Client: My nanobody covers a helix and a neighbouring strand on a putative metal associated protein from Bacillota.

The target is: MEIKFITEGMACAKCEARVVEKLFSLPGVTAVKACAADGSVVVEGDGLDRDTLAEAIEDLGFDVIE

The starting binder is: EVQLVESGGGLVQPGRSLTLSCAASGFTVSDYRVGWYRQAPGKQRELVAAIYDERLTYADSVKGRFTISRDNAKNSIYLQMNSLRPEDTALYYCARLSLENGWYTLVWGQGTQVTVSS

In silico complex, binder last:
Amino acid sequence: MEIKFITEGMACAKCEARVVEKLFSLPGVTAVKACAADGSVVVEGDGLDRDTLAEAIEDLGFDVIE
Amino acid sequence: EVQLVESGGGLVQPGRSLTLSCAASGFTVSDYRVGWYRQAPGKQRELVAAIYDERLTYADSVKGRFTISRDNAKNSIYLQMNSLRPEDTALYYCARLSLENGWYTLVWGQGTQVTVSS
């Protein structure tokens, strides 16, 4: 399954890596697409919980808009 | 073709040391972010340590006790684990972060079991 987010606050590739590593620490995550240029984050996996993923992104200091 | 093979796990007493090894094939370890994750029974996998372009990352729970290193000539990475505790008991995985067509994935090895038991 895929869950999509639009975020604010990612400025560079280092921010992408932080988001990706944090999301891979969560259960069921198998792939992540993160793009700092437009703020999109797509998470692919099994048994994903949108609220848990959004909280993980916000814990890093980025705002989840959608 | 990409393969990561972990070794060096075992049963050890608290306070002792182990060194884990990961032999990589199908890619050059110095070109990628590579590291160690671990998974304890009933828990999520967590990052333990990673190395990329001379930058090192450690989980707070292992800082000062564990050291990651890379040997480019052997295309391998290592995890020196000192002052082992029972809570370090887990299956330890070598992993490589990949980016293809905009997607990040982790490529995992088979894992090596570390058991720390008093």

What holds them together?

Consultant: All structures and binding effects here are predictions from modelled interfaces, not measurements. Numbering runs sequentially along each chain. The binder's Arg33, in CDR1, forms a salt bridge with Glu21 on the target helix. In CDR3, Trp103 and Thr105 lie against the strand, Tyr104 pairs backbone to backbone with target Val32, and Leu106 meets target Phe24.

Client: How would Arg33→Lys + Tyr52→Arg change the interaction?

Consultant: It is predicted to strengthen it, making this the baseline. Lys33 keeps the salt bridge to target Glu21, and Arg52 in CDR2 adds another where tyrosine has no lasting contact. The binder's framework gains contacts too, so the benefit may be shared.

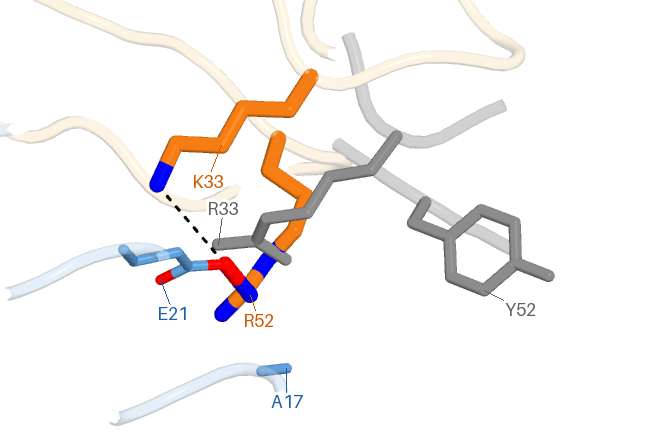
Arg33→Lys + Tyr52→Arg, with old side chains gray, new ones orange, and target Ala17 and Glu21 blue. Only one of the repeated predictions is pictured each time, with dashes for its possible hydrogen bonds; the text goes by what most predictions agree on, which may be fewer bonds.

Client: How should Tyr104→Gln + Thr105→Ile rank against the baseline?

Consultant: Far below it, with no reliable binding mode predicted. Tyr104 rests on target Val20 and Phe24, a hydrophobic patch that polar glutamine probably suits poorly. The bulkier Ile105, replacing a contact with target Ala31, may contribute.

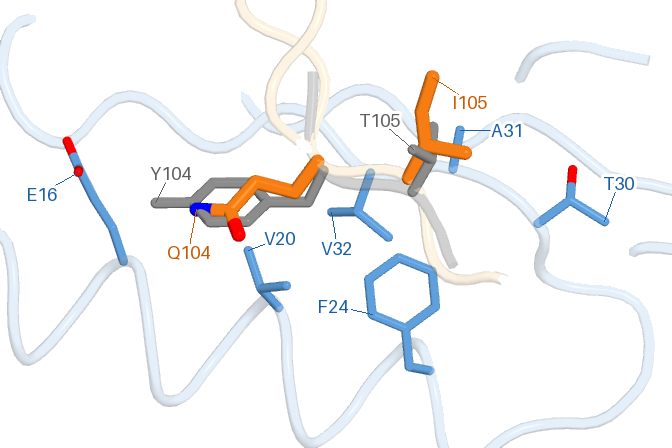
Tyr104→Gln + Thr105→Ile near target Val20, Phe24 and Ala31.

Client: Is Arg52→Ala + Asn101→Tyr predicted to be an improvement?

Consultant: No, roughly equal, so the baseline stays. Ala52 gives up the salt bridge to target Glu21, but the binder's Arg55 forms one, apparently compensating. Position 101 in CDR3 hardly engages the target either way.

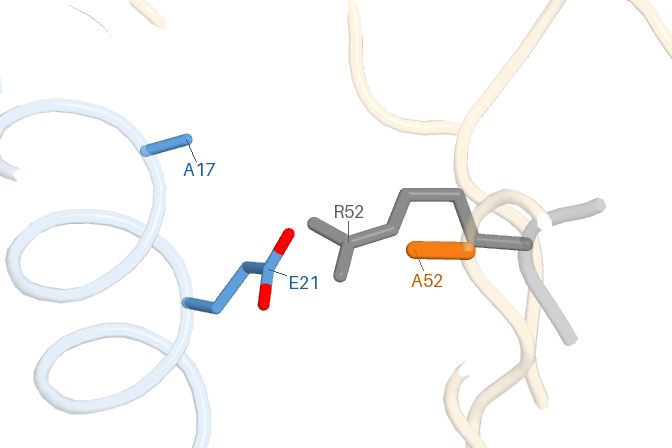
Arg52→Ala near target Ala17 and Glu21.

Client: What would Arg52→Pro + Gly102→Pro + Trp103→Tyr + Tyr104→Phe do to binding?

Consultant: It would be expected to weaken it greatly, leaving no dependable placement. Proline restricts the backbone and might distort CDR2 or the CDR3 stretch that pairs with target Val32, but this round isolates no cause.

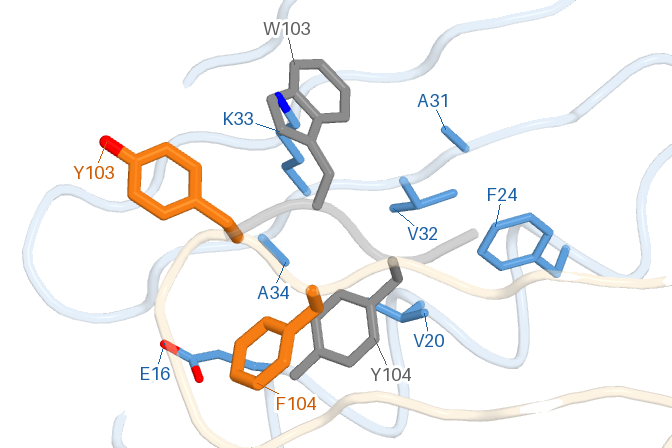
Trp103→Tyr + Tyr104→Phe near target Phe24, Val32 and Lys33.

Client: Where does Lys33→Arg + Leu97→Thr + Tyr104→Ile + Thr105→Phe rank?

Consultant: Far below the baseline, and the modelled complex is uncertain. Leu97 and Tyr104 of CDR3 both touch target Phe24, so shrinking them together may leave that ring poorly covered.

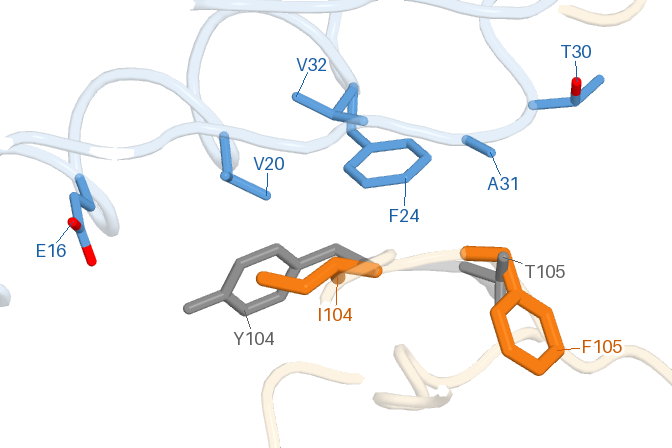
Tyr104→Ile + Thr105→Phe near target Val20, Phe24 and Ala31.

Client: Does Tyr104→Ile + Leu106→Ile improve on the baseline?

Consultant: No, it is a large predicted step backward. Both original residues contact target Phe24. Isoleucine branches close to the backbone and may fit differently, though there is no trustworthy structure to confirm that.

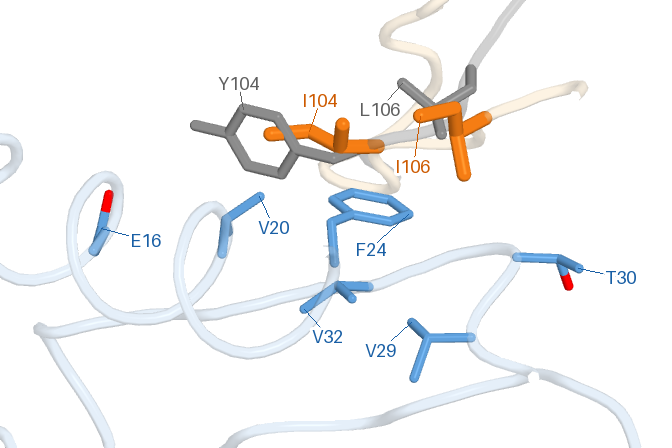
Tyr104→Ile + Leu106→Ile near target Val20, Phe24 and Val32.

Client: How would Lys33→Tyr + Arg52→Ser + Trp103→Tyr + Leu106→Ile affect the interaction?

Consultant: It strengthens it in the predictions and becomes the baseline. Tyr33 hydrogen-bonds to target Glu21 in place of a salt bridge, while Ser52 loses contact. Tyr103 keeps most of tryptophan's contacts, and Ile106 stays on target Phe24, which framework Tyr37 now also lies against. Positive charge at 33 and 52 therefore seems optional.

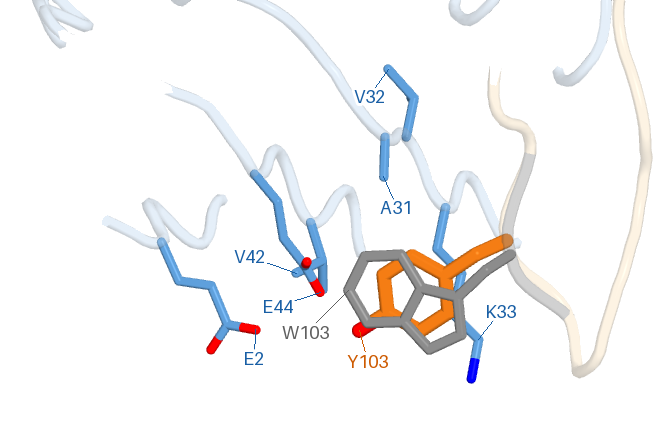
Trp103→Tyr near target Val32, Lys33, Val42 and Glu44.

Client: How should Tyr33→Asp + Arg55→Lys + Tyr103→Phe + Tyr104→Phe be ranked?

Consultant: Far below the baseline, without a convincing predicted fit. Asp33 replaces a partner of target Glu21 with a like charge, plausibly repelling it. Arg55, which bridges to that glutamate, changes too, and two CDR3 hydroxyls disappear.

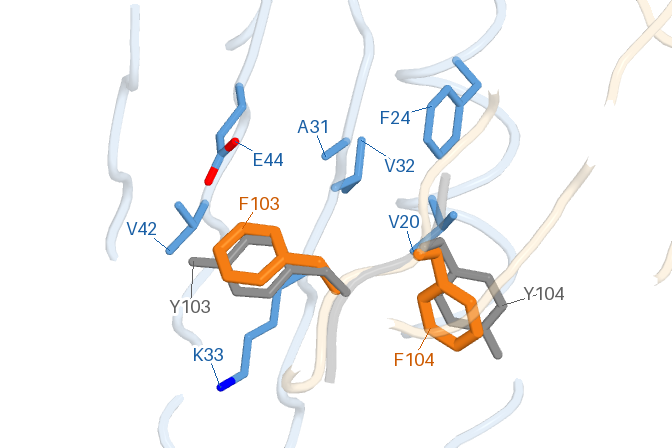
Tyr103→Phe + Tyr104→Phe near target Val20, Phe24 and Lys33.

Client: Is Tyr33→Arg + Leu97→Tyr + Gly102→Ala + Tyr104→Ile an improvement?

Consultant: No, a predicted step backward. Arg33 bridges to target Glu21, Ala102 touches target Lys33, and Ile104 keeps the hydrophobic contacts and backbone pairing. However, position 97 leaves target Phe24 for Glu21, so thinner coverage of the hydrophobic patch may be the cost.

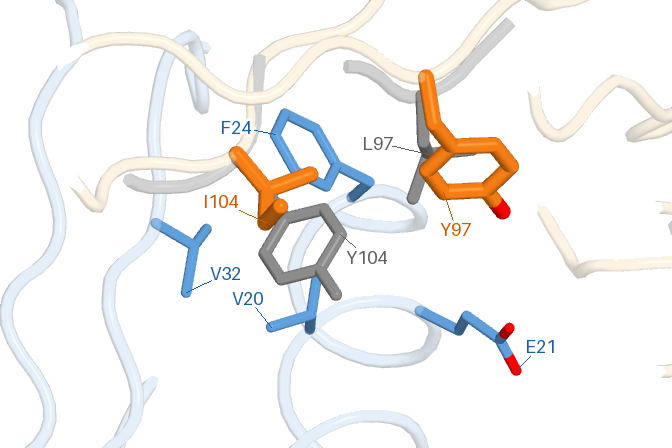
Leu97→Tyr + Tyr104→Ile near target Val20, Glu21 and Phe24.

Client: How would Tyr103→Ile + Ile106→Leu change binding?

Consultant: It is predicted to strengthen it, and both mutations enter the baseline. Ile103 only grazes the strand that tyrosine lies against, while Leu106 still meets target Phe24. The binder shifts: Tyr33 loses its hydrogen bond, framework Tyr37 and Gln44 bond to the backbone of target Phe24 and Asp46, and framework Leu47 reaches target Ser25. The gain may come from this overall seating.

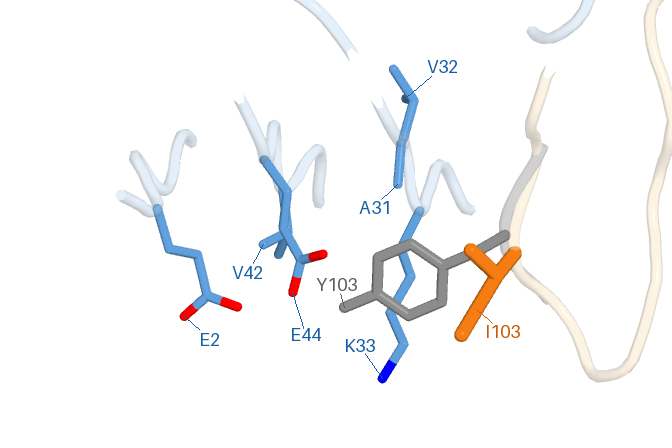
Tyr103→Ile near target Ala31, Val32 and Lys33.

Client: Where would Tyr33→Glu + Ser52→Lys + Ile103→Asp + Tyr104→Ser stand?

Consultant: Far below the baseline, with its predicted position unsettled. Baseline Tyr104 now hydrogen-bonds to target Glu16 besides covering the hydrophobic patch, and serine is probably too small for either job. Glu33 may also repel target Glu21.

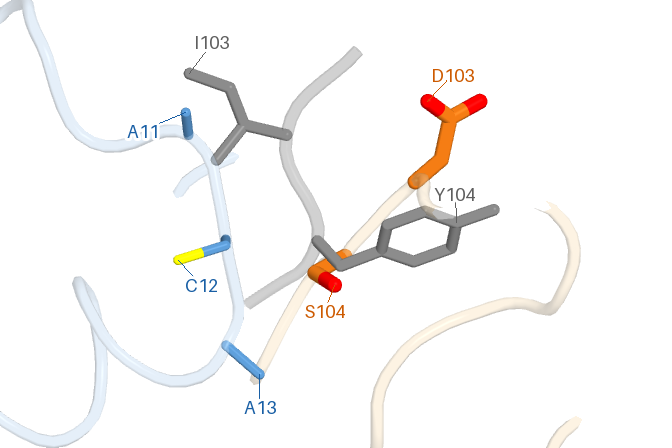
Ile103→Asp + Tyr104→Ser, with the old binder overlaid on the new pose, near target Ala11, Cys12 and Ala13.

Client: Would Tyr33→Leu + Ile103→Pro + Tyr104→Arg + Leu106→Tyr be an improvement?

Consultant: No, a major computed setback, with no credible arrangement. Arg104 brings charge to a position facing target Val20 and Phe24, and Pro103 could disturb the adjacent backbone pairing.

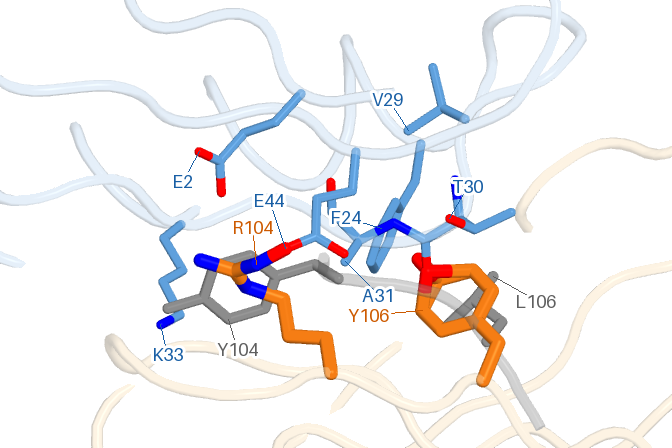
Tyr104→Arg + Leu106→Tyr, with the old binder overlaid on the new pose, near target Phe24, Ala31 and Lys33.

Client: What would Ser52→Arg + Gly102→Tyr + Thr105→Leu + Leu106→His do to the interaction?

Consultant: It is expected to weaken it sharply. Arg52 turns a hydrogen bond with target Glu21 into a salt bridge, and Tyr102 reaches target Lys33. But Leu105 loses target Ala31, Leu97 loses target Val20, and the more polar His106 sits on target Phe24. Poorer hydrophobic packing may outweigh the additions.

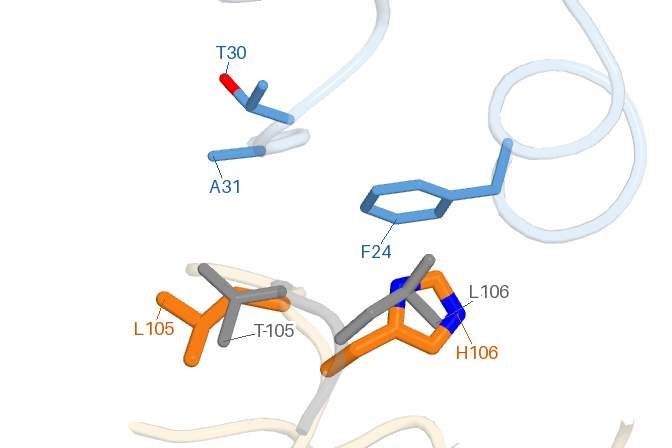
Thr105→Leu + Leu106→His near target Phe24, Thr30 and Ala31.

Client: How does Arg55→Trp + Gly102→Tyr rank?

Consultant: Below the baseline in predicted binding. Trp55 removes a like charge beside target Arg18 and touches target Lys22 and Leu60, but swaps the salt bridge to target Glu21 for a hydrogen bond. That loss may matter, as may glycine's flexibility at 102, where contact stays marginal.

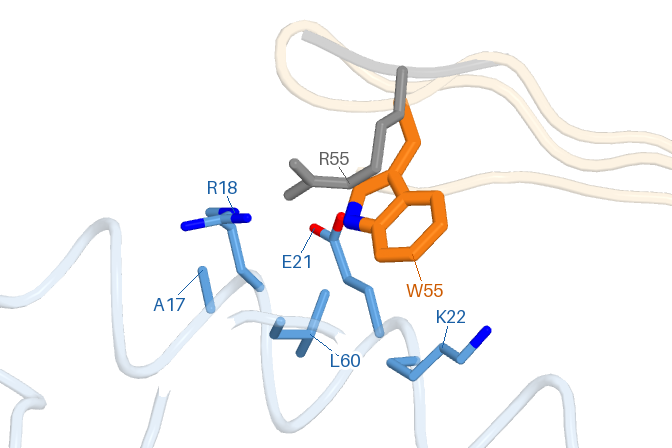
Arg55→Trp near target Arg18, Glu21, Lys22 and Leu60.

Client: Is Ser52→Tyr + Arg55→Tyr + Gly102→Phe + Leu106→Asn predicted to do better?

Consultant: No, far worse, and the binder has no assured placement. Both CDR2 partners of target Glu21 become bulky neutral rings, and polar Asn106 is probably a poor substitute for leucine against target Phe24.

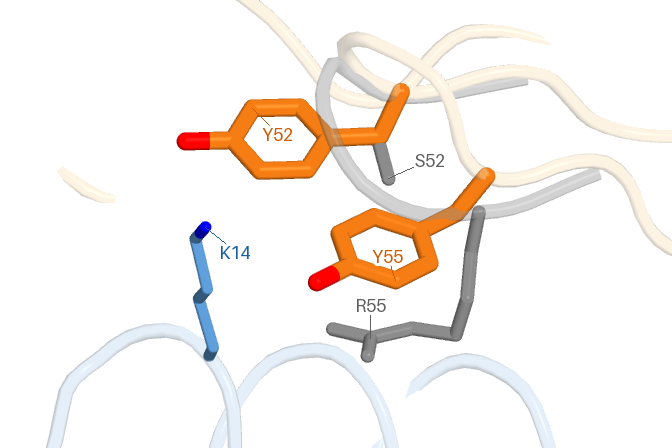
Ser52→Tyr + Arg55→Tyr, with the old binder overlaid on the new pose, near target Lys14.

Client: How would Ser52→Tyr + Leu97→Met + Ser98→Glu + Tyr104→Leu alter binding?

Consultant: It would greatly weaken predicted binding, leaving the geometry uncertain. Ser98 has no regular contact to lose, but Leu97 and Tyr104 both cover target Val20 and Phe24. Their replacements are hydrophobic, so shape may matter too, and Leu104 lacks the hydroxyl for target Glu16.

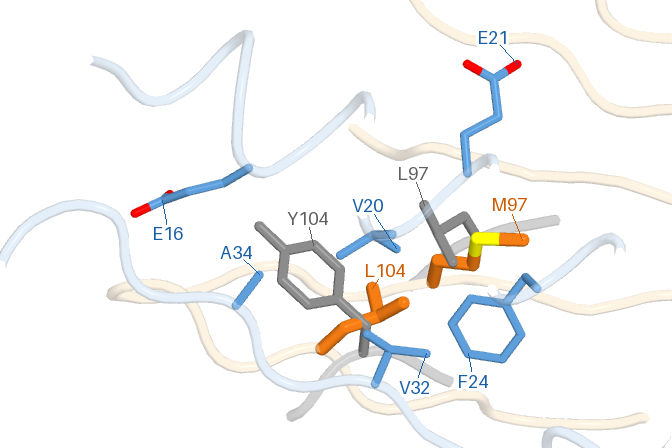
Leu97→Met + Tyr104→Leu near target Glu16, Val20 and Phe24.

Client: Where does Tyr33→Val + Arg55→Gln + Gly102→Tyr + Tyr104→Trp fall against the baseline?

Consultant: Far below it in the predictions. Trp104 keeps the backbone pairing and hydrophobic contacts but loses target Glu16. At target Glu21, the binder's Val33 still touches, Gln55 offers a hydrogen bond instead of a salt bridge, and Ser52 loses its bond. These polar losses plausibly add up.

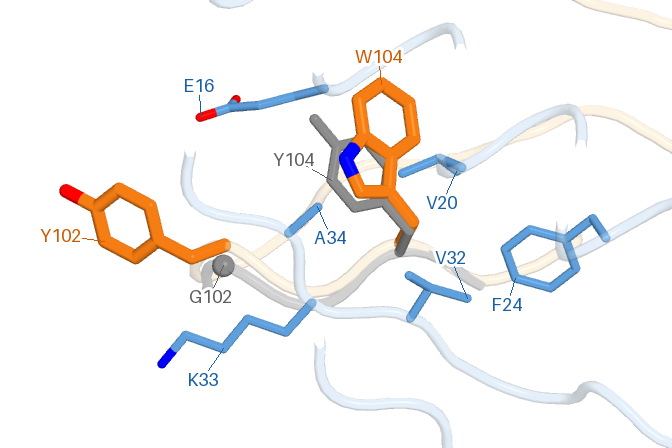
Gly102→Tyr + Tyr104→Trp near target Glu16, Phe24 and Val32.

Client: Which design is best overall?

Consultant: The baseline from the tenth round, which differs from the start by Arg33→Tyr + Tyr52→Ser + Trp103→Ile. Its predicted binding is far better than the start's, with moderate confidence in the interface.

Its sequence is: EVQLVESGGGLVQPGRSLTLSCAASGFTVSDYYVGWYRQAPGKQRELVAAISDERLTYADSVKGRFTISRDNAKNSIYLQMNSLRPEDTALYYCARLSLENGIYTLVWGQGTQVTVSS

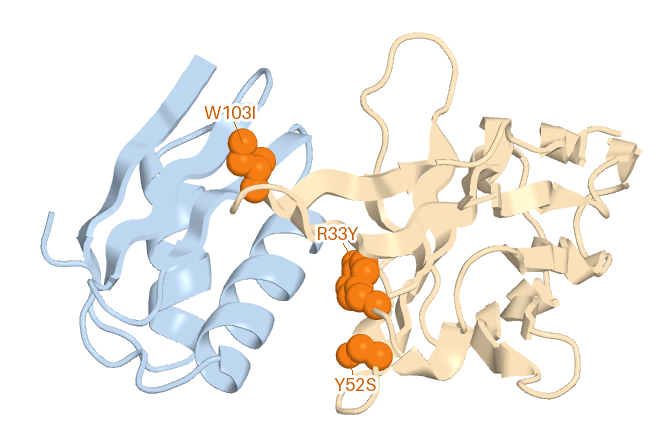
The whole complex, target pale blue and binder pale orange, with the binder's Tyr33, Ser52 and Ile103 as orange spheres.

Client: What does this target want from a binder?

Consultant: The predictions favor hydrophobic cover for target Val20 and Phe24, from Leu97, Tyr104 and leucine or isoleucine at 106. Tyr104 also bonds to target Glu16 and the Val32 backbone. Every variant replacing it ranks lower, although none changes it alone. Beside it, Thr105 suits target Ala31, while 103 needs no large ring.

Around target Glu21, they favor hydrogen-bond donors and a positive charge, best supplied here by Ser52 and Arg55 with Tyr33 alongside. Framework Tyr37, Gln44 and Leu47 extend the interface. Judging from combined mutations, they disfavor acids at 33, prolines in these loops, bulky rings at 102 and polar side chains at 106.